# Editing a minibinder against a methyltransferase domain-containing protein

The target was a methyltransferase domain-containing protein from a Deltaproteobacteria bacterium.

Target sequence: MPNRDRSLKKYREGYARTFFDRASAPTADPHQQEMHVRAIHFRQQCVDRLALKPGETVLDVGCGTGLSFAALENGVGSEGRIIGIDQSLEQLAQARNLAARNGWQNITLLNSPVEDAQIPVTADAALFYLTHDIMRTTRAVHNIVSSLRDGGRIVVMGRRWVPWWKLLTNWRTWQGARRFVTTFEGFWKSWSHLERLVSSLEVEMVVQPGPTGGRAGTYVAVARK

Starting binder sequence: MKSKFQQARELLAKGVKPLKTTKYKDVTLLRFRVEGGILYVVLNKNGEPLAPWKISDEALRRQ

A model of the two together, with the target as the first chain:
Amino acid sequence: MPNRDRSLKKYREGYARTFFDRASAPTADPHQQEMHVRAIHFRQQCVDRLALKPGETVLDVGCGTGLSFAALENGVGSEGRIIGIDQSLEQLAQARNLAARNGWQNITLLNSPVEDAQIPVTADAALFYLTHDIMRTTRAVHNIVSSLRDGGRIVVMGRRWVPWWKLLTNWRTWQGARRFVTTFEGFWKSWSHLERLVSSLEVEMVVQPGPTGGRAGTYVAVARK
Amino acid sequence: MKSKFQQARELLAKGVKPLKTTKYKDVTLLRFRVEGGILYVVLNKNGEPLAPWKISDEALRRQ
Repeated sequence: MPNRDRSLKKYREGYARTFFDRASAPTADPHQQEMHVRAIHFRQQCVDRLALKPGETVLDVGCGTGLSFAALENGVGSEGRIIGIDQSLEQLAQARNLAARNGWQNITLLNSPVEDAQIPVTADAALFYLTHDIMRTTRAVHNIVSSLRDGGRIVVMGRRWVPWWKLLTNWRTWQGARRFVTTFEGFWKSWSHLERLVSSLEVEMVVQPGPTGGRAGTYVAVARK
Repeated sequence: MKSKFQQARELLAKGVKPLKTTKYKDVTLLRFRVEGGILYVVLNKNGEPLAPWKISDEALRRQ
């Protein structure tokens, strides 16, 4: 893999752990407690968009240590199935431990690059949570979408660093969203491969303060095969 | 032996009154007195737990 792609992946992962996605419990500090609750809340909002029903099969694409498992379990129930896909053995070992400690017996973990994963069933839904590198891999997106039933739901959450003055300045100097639409073309490229494979795609942008003084861009894309 | 999820489910099933309840748009945070600290439980709209964690009494005093 090119070194620039690895650097970008590390940058995005750092932001997620700082603001939206914390793998470890927060300290007693009330601010950290609030940020932790907010990250859990945002993840639940994304999972809600999947409209999961009991008994369904959902793909947790790039599942990491399993931070989405509780929300996905609540959606599909014990009669459903979660298929977690991640190429990191270290993260899947933690995901396996989490599932075992919580008695979740309906989770299948695939240690594979997403593009090469052999998904054993047709799934009803797929979640891409903080998986920008996967979204940029055409074969990976194609493999996941081809594994979904017709009408299957897809939710993508991703982050991108966006200087806050770009959004504020464009809003103030241009009346309405036309310049924002033009500015958002770069954001659409993150999901451009998915867009070609689905019958519908809706993207929502959320901008929040970043740790380096910029504003972190977060998008949520909701698609249907 | 008992996971934080199992402990949270037992407290909810027994109807134990939390020390504090904070409501957000799509989730609710509950704080339960437990041995040695406070167990935090986040619930979805259906009252199902998402991500429990515990803060010890020692850590709370340092705050």

Nothing was measured in the lab: every structure and every effect on binding was a computed prediction.

## The loops and edges of the binder's sheet

The first design combined Arg9→Trp and Lys25→Ala, at binder positions that only grazed the target's Asn102 and His41, respectively. When these edits were introduced, predicted binding was greatly weakened. Trp9 found no steady partner and Ala25 stayed marginal, while binder Asp26 lost its backbone hydrogen bond to target His41 and its bond to target Gln45. The loop may have shifted, though neither edit could be singled out.

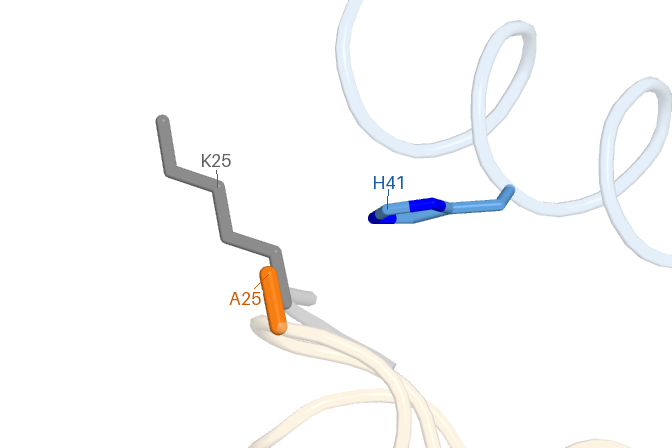
Lys25→Ala beside target His41, with the old side chain gray, the new one orange and target residues blue. Throughout, dashed lines are the polar contacts of just the one model drawn; a bond that most other predictions lack is treated as absent in the text.

Leu29→Glu and Leu60→Trp replaced a leucine resting on target Val37 and another skimming target Ala28. This variant was predicted to be a far worse binder than the running best, still the starting design. It could not be placed reliably on the target. Burying a carboxylate against valine was a plausible cost, but the bulky tryptophan may have contributed.

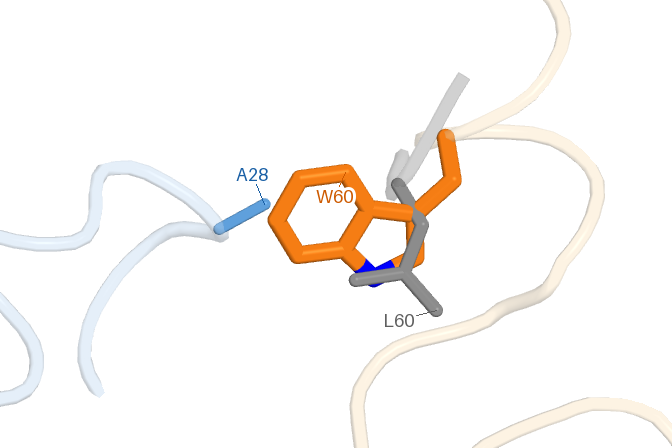
Leu60→Trp near target Ala28, with the variant laid onto the earlier design's pose.

Next came Lys25→Gly, Asp26→Thr and Glu48→Gln. Lys25 had brushed target His41, Asp26 had hydrogen-bonded to target His41 and Gln45, and Glu48 had leaned on target Asn74. Modelled in complex, the variant seemed a stronger binder, and it became the running best. Thr26 kept the His41 bonds but released Gln45, and Gln48 stayed against Asn74. The contacts did not explain the gain; glycine's backbone freedom or the removal of acidic groups might have helped.

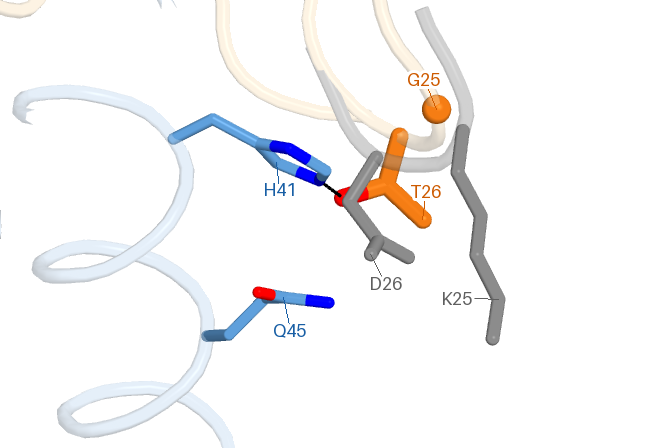
Asp26→Thr and Lys25→Gly with target His41 and Gln45.

On that background, Pro49→Val and Pro52→Ala removed a proline whose backbone bonded to target Asn74 and another with no steady contact. Per the model, the pair probably enhanced recognition, and both edits were carried into the new running best. Val49 kept the bond, Ala52 remained unengaged, and binder Tyr24 reached target Arg38. Without the proline rings, the fourth strand and the loop before it may have settled more comfortably.

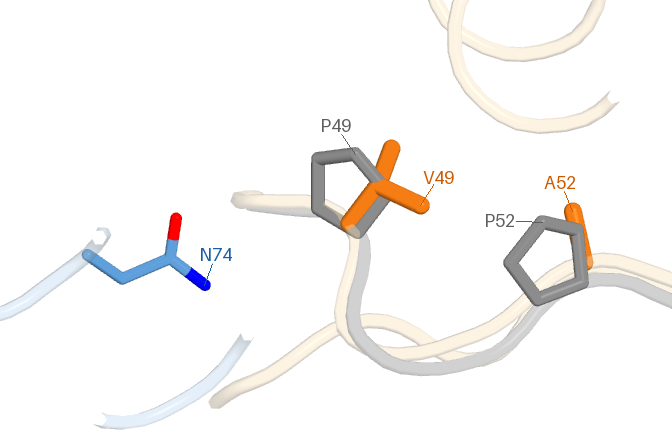
Pro49→Val and Pro52→Ala with target Asn74.

## Along the target helix and the loop before it

Leu29→Thr, Leu30→Lys and Gln63→Ala changed the leucine on target Val37, its unengaged neighbour, and the terminal residue lying against target Ala28 and Asp29. Predicted affinity seemed about the same as that of the running best, so the edits were not kept. Thr29 hardly reached Val37, Ala63 held only Ala28, and binder Tyr24 traded target Glu34 and Val37 for His41. This edge apparently allowed some rearrangement.

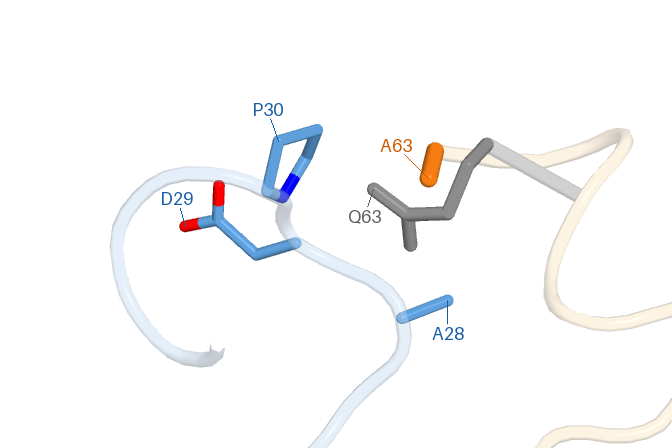
Gln63→Ala with target Ala28, Asp29 and Pro30.

Val27→Ala, Lys45→Ala and Leu60→Tyr altered, respectively, a contact with target His41, a salt bridge to target Asp48 and a glancing touch on target Ala28. With these in the running best, computed binding fell sharply. Ala27 still met His41 and Tyr60 stayed peripheral, but the salt bridge vanished, as did binder Thr26's hydrogen bonds to His41 and binder Trp53's to target Gln33. Those polar losses probably mattered.

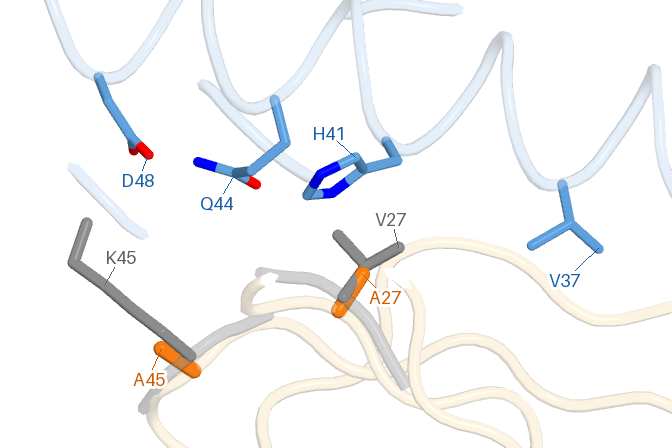
Val27→Ala and Lys45→Ala with target Val37, His41, Gln44 and Asp48.

Leu29→Thr returned with Ile55→Ser, shrinking the side chains that covered target Val37 and Ala28. The variant was a worse predicted binder than the running best. Ser55 hydrogen-bonded to target Gln33, but Thr29 only grazed Val37, and binder Tyr24 left that valine too. The new bond may not have repaid the lost nonpolar contact.

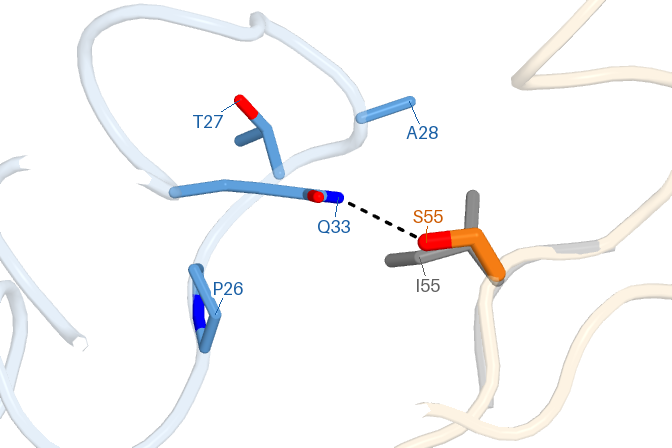
Ile55→Ser with target Pro26, Thr27, Ala28 and Gln33.

Ile55→Ser, again at the contact with target Ala28, was then paired with Leu30→Lys, where the leucine had no steady partner. In the modelled complex, this variant seemed no different as a binder, and the running best stood. Ser55 again bonded to target Gln33. Serine thus looked tolerable with binder Leu29 intact, although compensation by Lys30 could not be excluded.

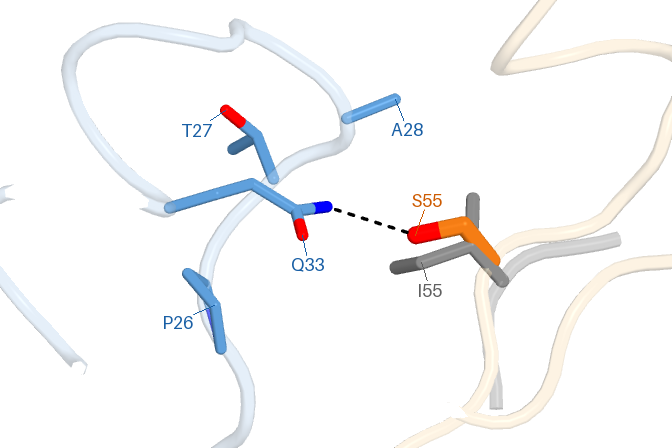
Ile55→Ser among target Pro26, Thr27, Ala28 and Gln33.

## The fourth strand and its surroundings

Lys45→Tyr, Leu50→Ile and Ala51→Gly came together. Lys45 had paired with target Asp48, Leu50 had nestled among target Ile40, Gln44 and Ala71, and Ala51 had skimmed Ile40. According to the model, the edits probably impaired recognition severely. Tyr45 found no partner, Ile50 missed Ala71, and Gly51 stayed marginal. Isoleucine branches closer to the backbone and may span the two target helices poorly, though the lost salt bridge or a floppier strand could also have been responsible.

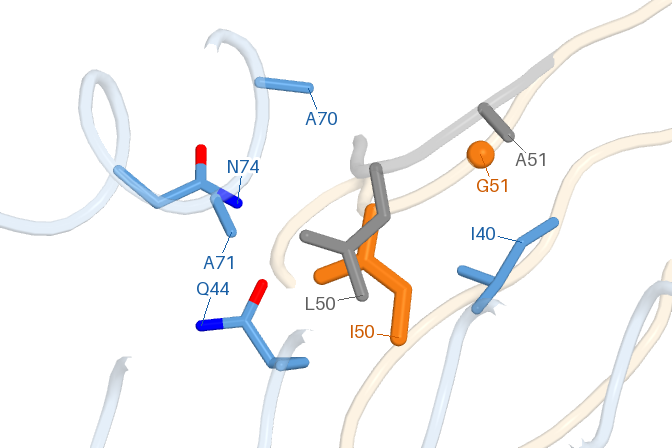
Leu50→Ile and Ala51→Gly with target Ile40, Gln44, Ala70, Ala71 and Asn74.

Another design joined Leu29→Thr, over target Val37, to Ser56→Asp, at a serine without steady contact. Its computed affinity appeared to match that of the running best, which was retained. Thr29 again loosened from Val37, and Asp56 engaged nothing. Since Thr29 and Ser55 were each tolerated in other company, their joint cost may have come from thinning both hydrophobic patches at once.

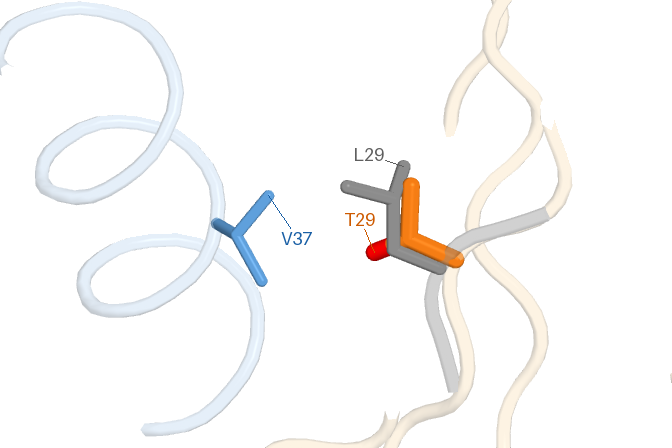
Leu29→Thr with target Val37.

Val49→His and Ala59→Gly changed the residue whose backbone bonded to target Asn74 and a helical alanine just touching target Ala28. Once they were introduced, predicted binding was much weaker. His49 kept the backbone bond and Gly59 had no steady contact, while binder Phe5 came away from target Ala70 and Trp104. Histidine may have displaced the phenyl ring, or glycine may have destabilized its own helix.

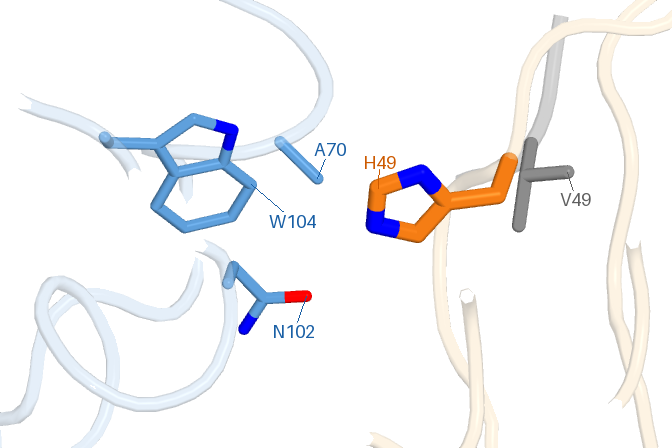
Val49→His with target Ala70, Asn102 and Trp104.

Gln48→Asn, Val49→Arg and Leu50→Val replaced the partners of target Asn74 and the leucine between target Ile40, Gln44 and Ala71. The variant was expected to bind far worse than the running best. The Asn74 contacts survived and Arg49 added a hydrogen bond to target Asn102, but Val50 held only Ala71. Binder Phe5 again lost target Ala70 and Trp104, suggesting that large polar side chains at binder position 49 disturbed it.

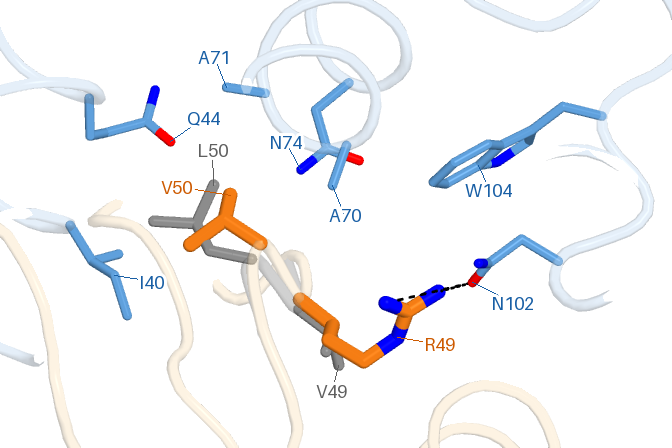
Leu50→Val and Val49→Arg with target Ile40, Gln44, Ala71, Asn74 and Asn102.

Val49→His was also combined with Trp53→Leu. Val49's backbone had bonded to target Asn74, while the indole had covered target Ala25, Pro26, Gln33 and His36 and hydrogen-bonded to Gln33. Modelled with the target, the variant seemed a much weaker binder. No dependable arrangement of the complex emerged. Leucine lacks the indole's breadth and its hydrogen-bond donor, but His49 had already accompanied a large loss, so the blame could not be divided.

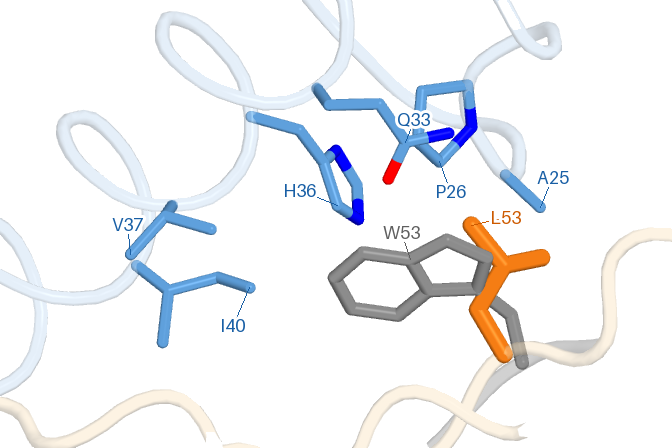
Trp53→Leu laid onto the earlier design's pose, with target Ala25, Pro26, Gln33 and His36.

## The aromatic contacts and the groove between target helices

Leu29→Ile and Tyr40→Gln changed the side chains lying against target Val37 and Gln33, respectively. Per the model, they probably impaired recognition. Ile29 still met Val37 and Gln40 hydrogen-bonded to Gln33, while binder Trp53 exchanged target Ala25 for Ile40. A flexible amide may have been a poor substitute for the ring's surface, although that edit was not isolated.

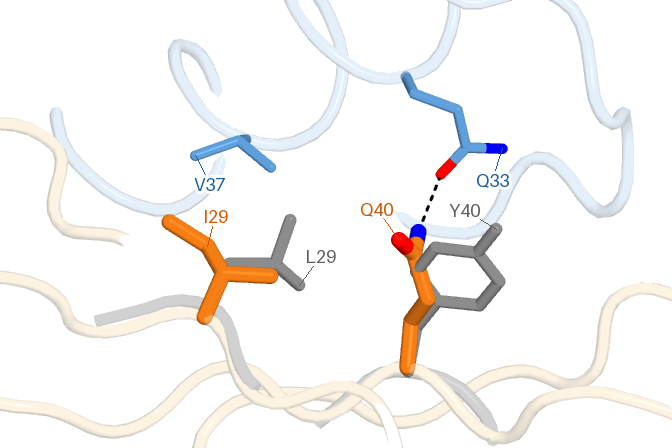
Leu29→Ile and Tyr40→Gln with target Gln33 and Val37.

Ser3→Tyr, Thr26→Gln and Leu50→Val replaced a serine bonded to the backbone of target Arg101, the threonine bonded to target His41, and the leucine spanning target Ile40, Gln44 and Ala71. Predicted affinity was seemingly far lower than that of the running best. Tyr3 lay against target Ala100 and Arg101 without the hydrogen bond, Gln26 kept only its backbone bond, and Val50 merely brushed its surroundings. Several anchors had probably loosened together.

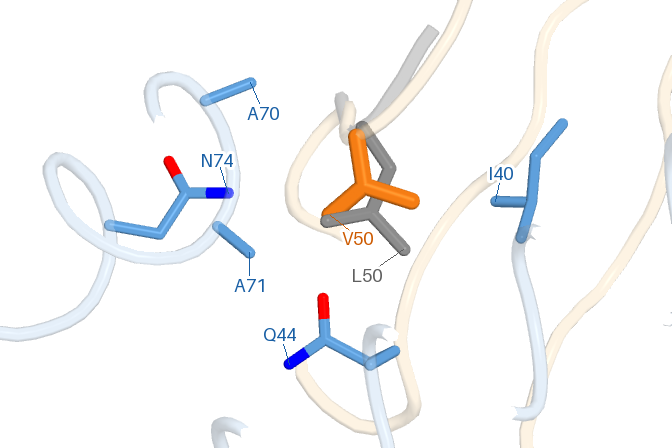
Leu50→Val with target Ile40, Gln44, Ala70, Ala71 and Asn74.

Val27→Ala, Lys45→Gly and Leu60→Met revisited the contact with target His41, the salt bridge to target Asp48 and the light touch on target Ala28. When they entered the running best, modelled binding was greatly weakened. As with the earlier edits at these positions, the salt bridge disappeared along with the hydrogen bonds of binder Thr26 and Trp53. The repetition suggested that Val27, Lys45 or both steadied the sheet against the target helix.

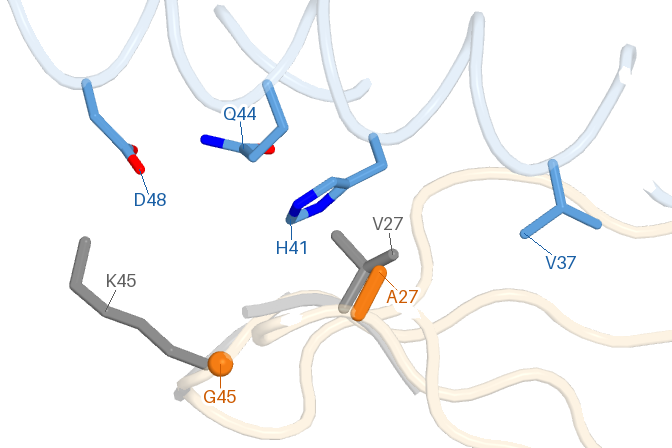
Val27→Ala and Lys45→Gly with target Val37, His41, Gln44 and Asp48.

Phe5→Tyr and Gly25→His altered the ring seated among target Ala70, Asn102 and Trp104 and the glycine grazing target His41. The variant was computed to be a far worse binder than the running best. Tyr5 hydrogen-bonded to target Asn74 but left Ala70, His25 had no steady partner, and binder Lys45 lost its salt bridge. The hydroxyl may have unseated the ring, or the loop may have accommodated histidine poorly.

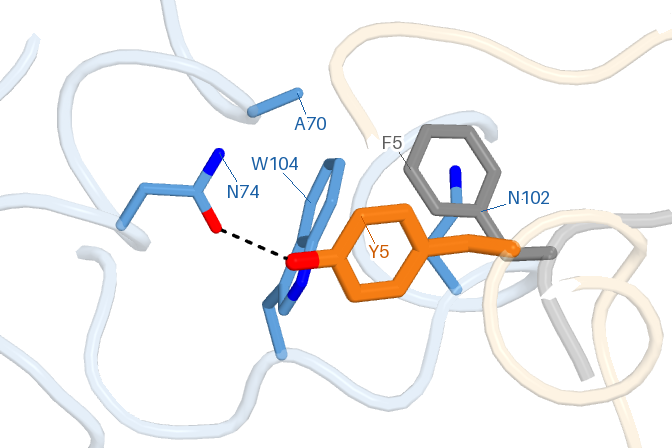
Phe5→Tyr with target Ala70, Asn74, Asn102 and Trp104.

Tyr24→Ser and Leu50→Ile replaced a ring lying across target Glu34, Val37 and Arg38 and the leucine among target Ile40, Gln44 and Ala71. In the modelled complex, this variant appeared a much weaker binder. Ser24 scarcely reached the target helix, and Ile50 once more missed Ala71. Lost packing at either site could have explained the drop.

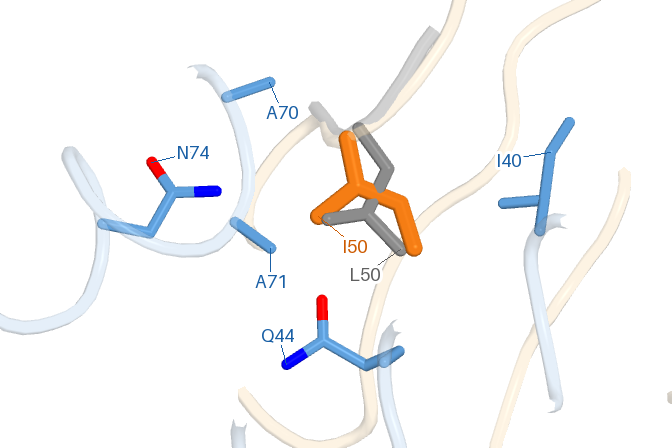
Leu50→Ile with target Ile40, Gln44, Ala70, Ala71 and Asn74.

## The whole interface

The best design carried Lys25→Gly, Asp26→Thr, Glu48→Gln, Pro49→Val and Pro52→Ala. It was predicted to bind better than the start, with a confidently modelled interface.

Final binder sequence: MKSKFQQARELLAKGVKPLKTTKYGTVTLLRFRVEGGILYVVLNKNGQVLAAWKISDEALRRQ

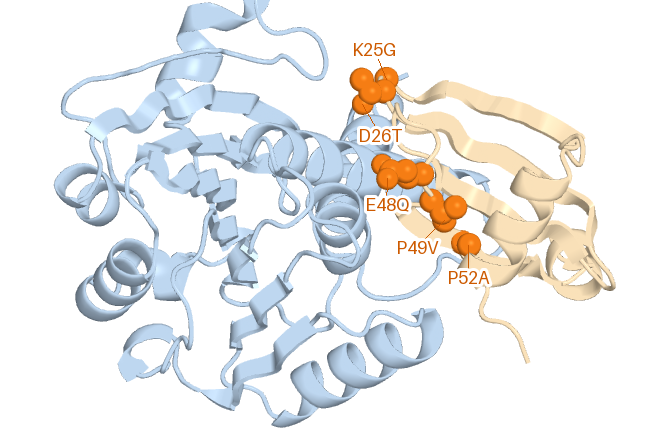
The final complex, with the target pale blue, the binder pale orange and side chains that differ from the start as orange spheres.

The predictions favored closely fitting hydrophobic anchors on the binder: Leu50 between target Ile40, Gln44 and Ala71, Phe5 against target Ala70 and Trp104, and broad aromatics at positions 24, 40 and 53 along the target's Gln33 to Arg38 stretch. Around these, they favored polar links from binder Thr26 to target His41, binder Lys45 to target Asp48, and binder Ser3 to the backbone of target Arg101. Valines at binder positions 27 and 49, glycine at 25 and alanine at 52 accompanied that fit. Because edits always came in groups, each assignment remained an inference.

The predictions argued against β-branched residues at binder position 50, large polar ones at 49, removing Lys45 while trimming Val27, and shrinking Leu29 and Ile55 together. Binder positions 30, 56 and 63 tolerated the edits tried. Overall, they favored preserving nonpolar packing over trading it for a new hydrogen bond.